# Minibinder mutations against a NadR/Ttd14 AAA domain

The target was the NadR/Ttd14 AAA domain-containing protein from the Patescibacteria group.

Target sequence: MKIAIIGTHSTGKTTLGRMLAEKLKELGYEVNYLNELARECPFPINEATSFEAQKWILDNQFRLEEEMHSTNGFLICDRATLDNFAYMKRVSKGLDIRSYEKKAAEHMSSYDFVFKTKKLNLEAEKDGIRSVNDEFRNEIDNLISKLLKKHKIDYFELYPTVDYEVHLEFILKRLQLSDFCNF

Starting binder sequence: NELYERYFELKRQLKELLERRKREGRKELSPEEKERFDRLMKEYIAAGMRIEQIEEEANPNFENMSPEEKEAFRERRRRLRRERERRYRRERQ

Predicted structure:
């Protein structure tokens, strides 16, 4: 079974994915975990990232998902193909990326479940230094949402909360596993 | 209906495997038990997803609900399914 946690950066996808992996292991499942590939990208990945960086990430996403997918357990992906493609689209500068979009969108059917994080407004807790990061996060969140709608991708949106236990419970309910976990 | 009964029976068998492991003081299922658990869990998840799809499709307003309303609908359906499961088990005693 393949599960993707998608969304813009700094929304707690990695923390949530790790918690889900640990819970499934506690239930007796084999669990593989695909880290967000930006962490291993050999090219710059900040706001000054390039098409080459995003192409590397997306190409390796396709490859590693195929290599890590097991018929007898779970693969938990920190990102899917279509939210990674949103980062590529942002830096394409009029390049013809239609073949990448088509491939990324078609690949979304390979996930048994897609869970999307929602950006929380943390600006009330932070000074103005983080406003640029919020604009970048909002831009990516909007692109992901538009792509999901355009390609009619089925997904579950997670509540806009910082409480990971709420998110974990929601995911486990969608997986039919809540009655096994004694919440 | 047959789908609900299959779903309830799958849940029962899965819980029995985990309870047996616990009663025997084991941390892991045996290789045979693990294969059976994995097979039953796959079918259980698929049956539960199909039940939820049917229940959502039967409600003409579901697509127009807010995310909060959809979750409230799902919680109500889960509660009703638990009530149906309890009746199913009583009828098999």

All structures and binding effects described here came from computation, not experiment.

## 1. K15N and E52Y

The K15N/E52Y variant's predicted binding underperformed the running best, which remained the starting design. Binder K15 had rested against target F180, while binder E52 had formed a salt bridge with target R174 and a hydrogen bond with target Q176. The variant had no reliable pose. Losing the acid may have hurt, but the two mutations were not separated.

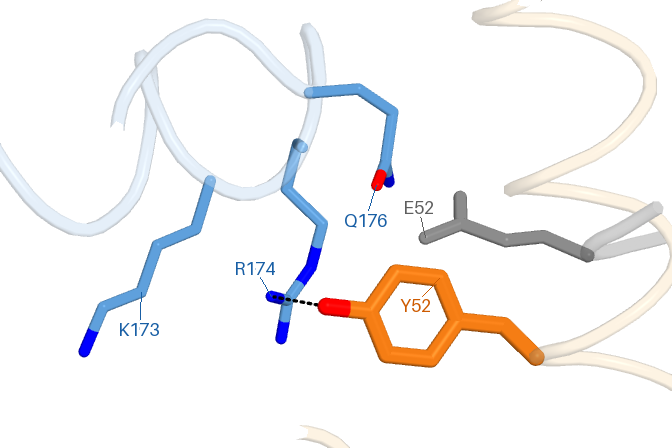
E52Y, with the old side chain in gray, the new one in orange, and target K173, R174 and Q176 in blue. Only one of the repeated predictions is pictured each time, with dashes for its possible hydrogen bonds; only those that persist from model to model count as bonds in the text.

## 2. E75F

The predicted effect of E75F was weaker binding, and it was dropped. E75, on the binder's third helix, had made a salt bridge with target K173. Phenylalanine cannot pair with that charge, which may explain why the variant could not be placed confidently on the target.

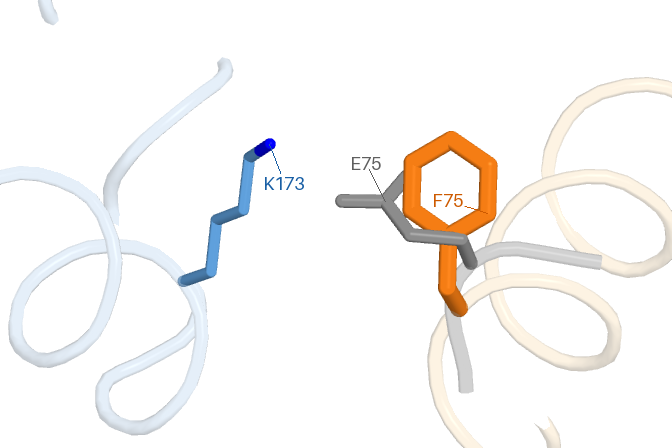
Binder mutation E75F beside target K173.

## 3. I45W

I45W, when placed in the running best, left modelled binding about where it was and was not kept. On the binder's second helix, I45 had packed against target M1, F113 and L175. Tryptophan touched target M1, F74 and Q176, hydrogen-bonded to the backbone of target L175, and used its own backbone to bond to Q176. Binder K15 gained contact with target D179, but binder M49 lost target F113, so the gains and losses may have cancelled.

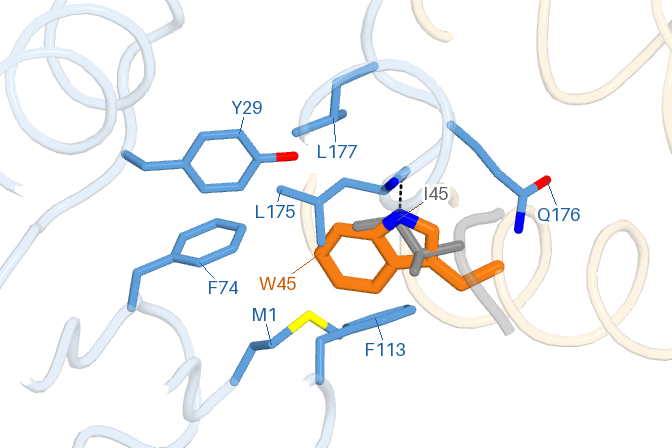
I45W among target M1, F74, F113, L175 and Q176.

## 4. K34R and R74M

The computed annotation for K34R with R74M was affinity-reducing, and neither was retained. Binder K34 had only grazed target E30, while binder R74 had lain against target R174 despite their shared positive charge. Methionine removed that charge from the binder, yet no dependable pose emerged, so the contacts did not explain the decline.

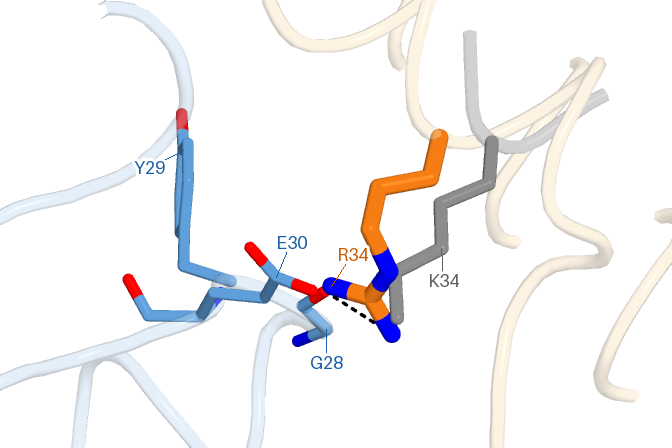
K34R near target G28, Y29 and E30.

## 5. E52D and P67L

The E52D/P67L variant outperformed the running best in predicted binding and replaced it. The shorter acid at binder position 52 kept the hydrogen bond to target Q176 but, in this model, lost the salt bridge to target R174. On the third helix, binder P67 had made no lasting contact, whereas leucine brushed target K118, E157 and Y159. These small changes did not clearly account for the gain, and neither mutation could be credited alone.

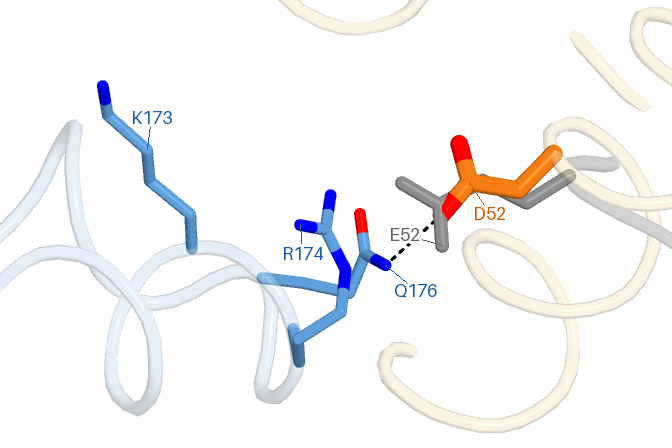
E52D with target K173, R174 and Q176.

## 6. K34Q and I45D

The expected effect of K34Q with I45D was much weaker binding, and the pair was discarded. Binder K34 had been only in light contact with target E30, but binder I45 had sat against target M1 and F113. The variant had no trustworthy pose. Burying a carboxylate against nonpolar side chains is costly, making I45D the likelier cause, though it was not tested alone.

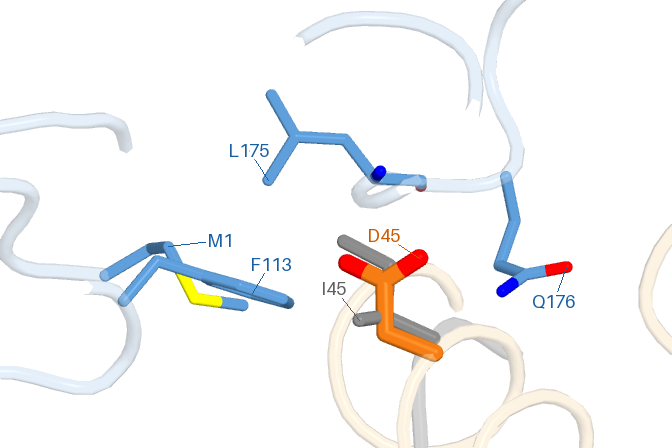
I45D laid onto the earlier design's pose, near target M1, F113 and L175.

## 7. I45V

I45V, when placed in the running best, shifted predicted binding sharply for the worse, so isoleucine stayed. Valine is also nonpolar and branched but has one less carbon, and no confident binding arrangement was found. Since tryptophan had been tolerated, the patch at target M1 and F113 appeared to need enough bulk as well as hydrophobicity.

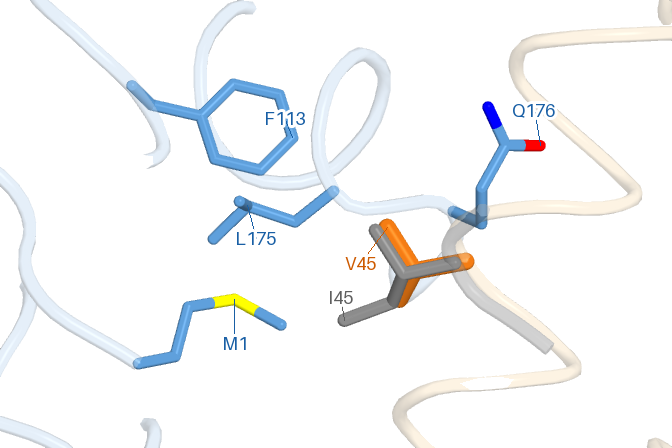
I45V facing target M1, F113, L175 and Q176.

## 8. F37Q

The computed annotation for F37Q was strongly affinity-enhancing, and it joined the running best. On the binder's second helix, F37 had leaned on target Y29. Glutamine preserved that contact and added a hydrogen bond to the backbone of target L27, while binder M41 traded target L177 for target F74. The gain plausibly came from an amide that could both lie against the ring and satisfy a backbone polar group.

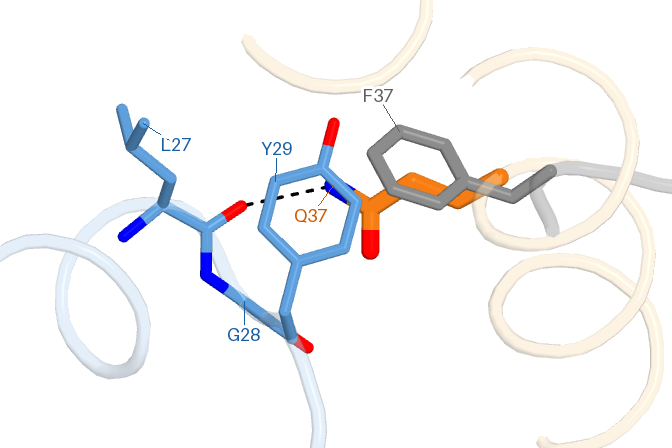
F37Q alongside target L27, G28 and Y29.

## 9. Y44L and M49Y

The Y44L/M49Y variant's modelled binding fell far short of the running best, which stayed unchanged. Leucine at binder position 44 still touched target Q176 and F180 but lacked tyrosine's hydrogen bond to the Q176 backbone. Tyrosine at binder position 49 gave up methionine's packing against target F113 and merely skimmed target R174 and Q176. Either loss on the second helix could have been responsible.

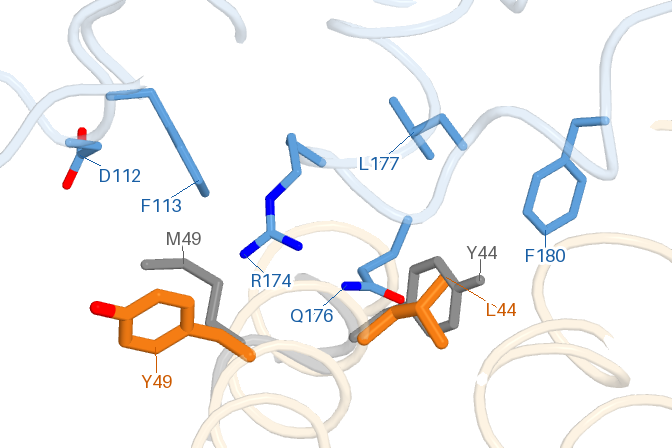
Y44L and M49Y with target F113, R174, Q176 and F180.

## 10. E5A

With E5A, binding was predicted to get neither stronger nor weaker, and the mutation was not adopted. Neither glutamate nor alanine at this position on the binder's first helix made steady contact with the target, which fitted the neutral result.

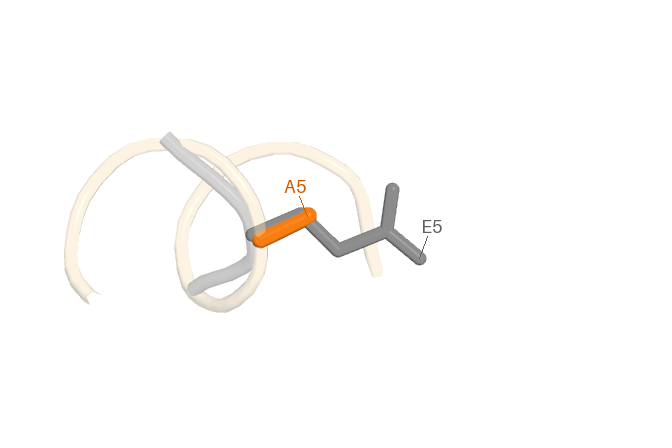
E5A on the binder, with no target residue close enough to draw.

## 11. D52E and L67P

D52E and L67P, when placed in the running best, left computed binding essentially where it was, so D52 and L67 stayed. In this comparison, either acid at binder position 52 paired with target R174 and hydrogen-bonded to target Q176. Proline loosened the contact with target Y159, which binder E71 also lost. The pair reversed variant 5, suggesting that the earlier benefit mattered less once binder Q37 was present.

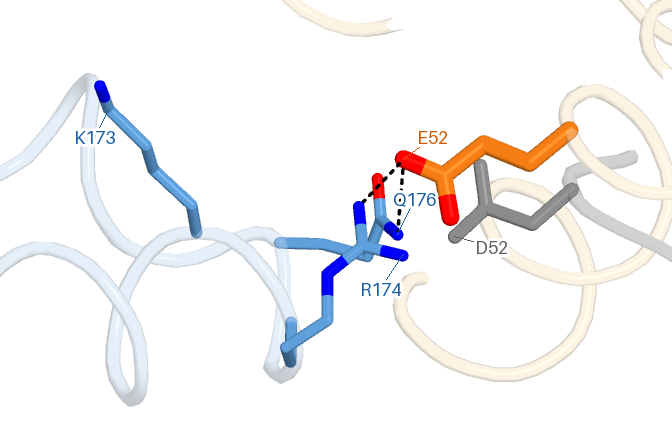
D52E next to target K173, R174 and Q176.

## 12. E71V and E75W

The prediction marked E71V with E75W as strongly affinity-reducing, and both were dropped. Binder V71 kept contact with target F170 but lost target Y159, and binder W75 lay against target K173 without the former salt bridge. New hydrogen bonds from binder E68 and R78 apparently did not compensate. Together with variant 2, this suggested that an aromatic ring was a poor substitute for binder E75, although E71V may have contributed.

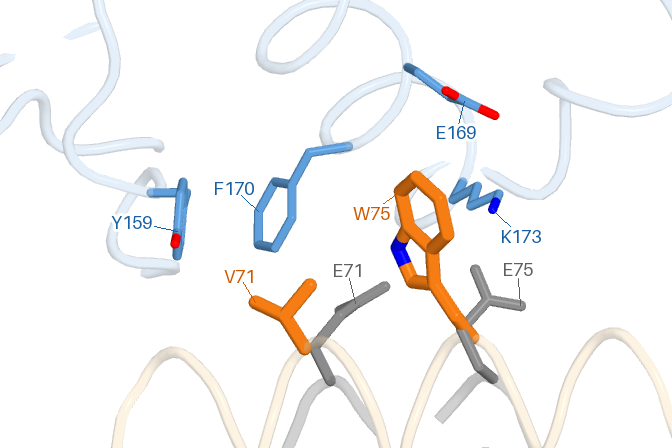
E71V and E75W with target Y159, E169, F170 and K173.

## 13. Q37L

The Q37L variant's predicted binding paralleled the running best, which kept glutamine. Leucine lost the hydrogen bond to target L27 and only grazed target G28 and Y29. Meanwhile, binder L18 reached target Y29, binder R21 bonded to the backbone of target G28, and binder K34 met target E30. These contacts may have compensated, or the gain in variant 8 may have come partly from removing phenylalanine.

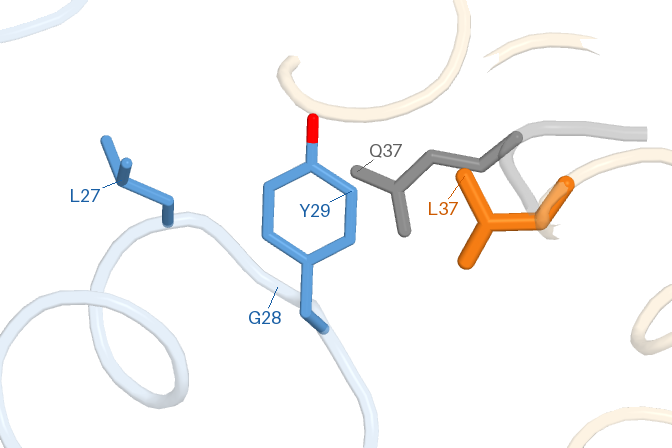
Q37L beside target L27, G28 and Y29.

## 14. R82Y

R82Y was expected to make binding neither stronger nor weaker, and was not carried forward. On the binder's third helix, R82 had formed a salt bridge with target D179, whereas tyrosine found no stable partner. That bridge seemed dispensable, as ion pairs exposed to water often are.

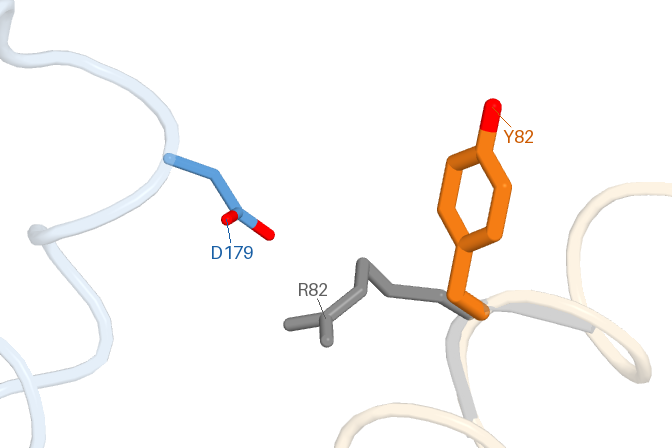
R82Y shown with target D179.

## 15. L67G and R74K

L67G and R74K, when placed in the running best, shifted modelled binding very unfavorably and were rejected. Glycine removed the binder's packing from position 67 onto target Y159 and may also have loosened the third helix. Binder K74 remained near the positive charge of target R174 but lost the packing that arginine had provided. Either change could have driven the decline.

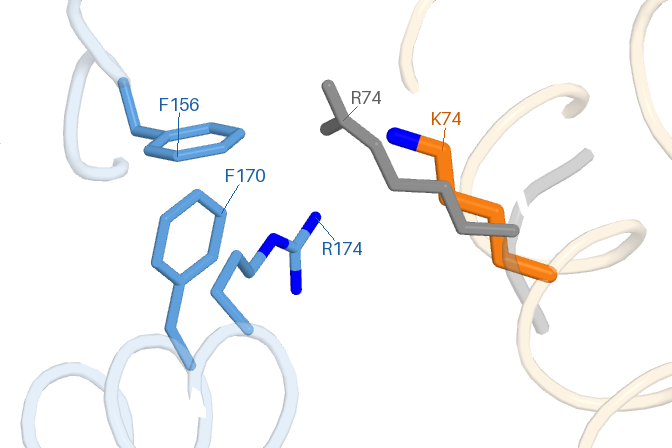
R74K near target F156, F170 and R174.

## 16. K15F and M49V

The computed annotation for K15F with M49V was affinity-enhancing, and both entered the running best. On the first helix, binder K15 had touched only target F180, while phenylalanine spread across target D179, F180 and F183. Binder E19 also reached F183, and binder V49 preserved the contact with target F113. Broader aromatic packing was a plausible explanation, though neither mutation was isolated.

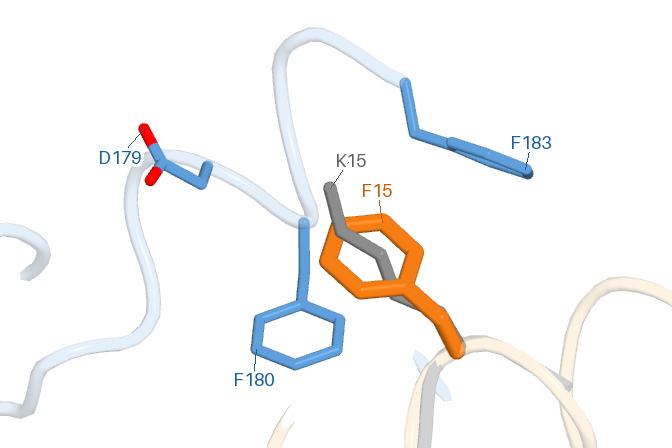
K15F with target D179, F180 and F183.

## 17. I45H and E68Q

The I45H/E68Q variant underperformed the running best by a wide margin in predicted binding and was set aside. Binder I45 had nestled against target M1, F113 and L175, and binder E68 against target Y159. No reliable pose was obtained. Histidine was probably too polar for the patch that had accepted isoleucine and tryptophan, but a cost from E68Q could not be excluded.

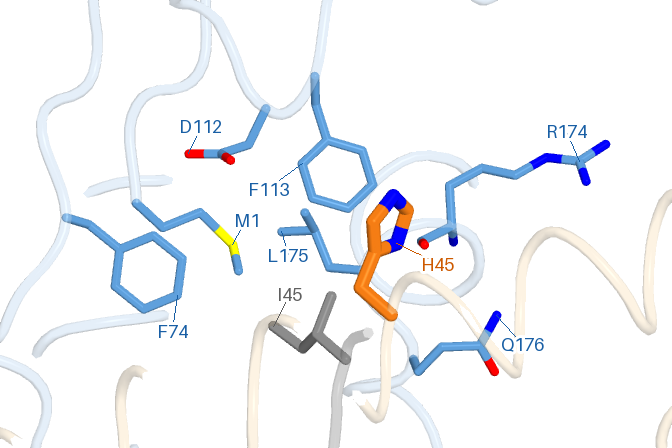
I45H among target M1, F74, F113 and L175.

## 18. Y7A and D52L

The predicted effect of Y7A with D52L was far weaker binding, and neither was kept. Binder Y7 and D52 had both hydrogen-bonded to target Q176, with Y7 also packing against it. Alanine and leucine side chains cannot make those bonds, and the variant could not be positioned with confidence. Depriving Q176 of these polar partners was a likely cause.

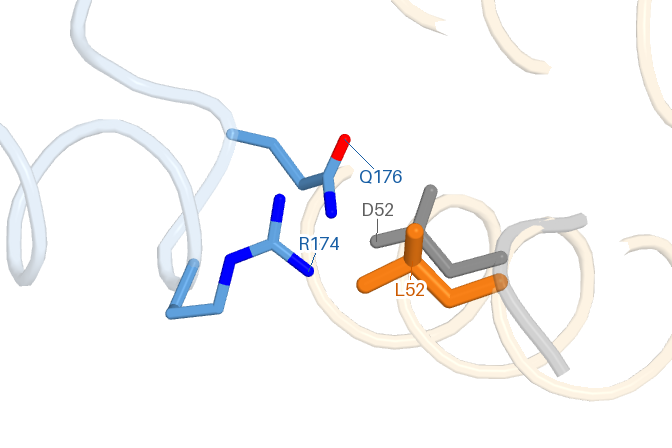
D52L laid onto the earlier design's pose, beside target R174 and Q176.

## The final design

The overall best was variant 16, which carried K15F, F37Q, M49V, E52D and P67L. It had a confidently modelled interface and was predicted to bind far better than the starting design.

Final binder sequence: NELYERYFELKRQLFELLERRKREGRKELSPEEKERQDRLMKEYIAAGVRIDQIEEEANPNFENMSLEEKEAFRERRRRLRRERERRYRRERQ

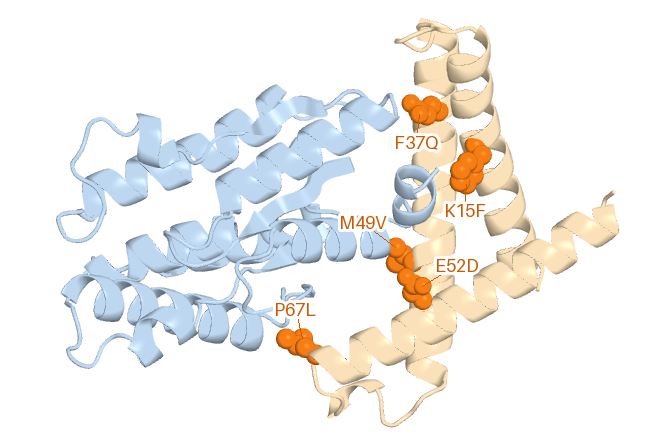
The final complex, with the target in pale blue, the binder in pale orange and side chains that differ from the start as orange spheres.

## What the predictions favored

The predictions favored a sizeable hydrophobic side chain at binder position 45, with isoleucine covering target M1, F113 and L175. They also favored hydrogen-bonding partners for target Q176, supplied by binder Y7, Y44 and either acid at position 52, although this evidence came from paired mutations. At binder position 37, glutamine gave the only gain traced to a single mutation, and leucine did about as well.

Around this core, the preferred design set binder F15 against target F180 and F183, V49 against target F113, and L67 against target Y159. It retained binder E71 against target Y159 and F170, R74 against target R174, and the acid E75 opposite target K173. Binder positions 5 and 82 tolerated the substitutions tried.

The predictions argued most directly against shrinking binder I45 or replacing E75 with an aromatic residue. With less certainty about individual causes, they also disfavored aspartate or histidine at position 45, replacing binder R74, and removing the hydrogen bonds to target Q176.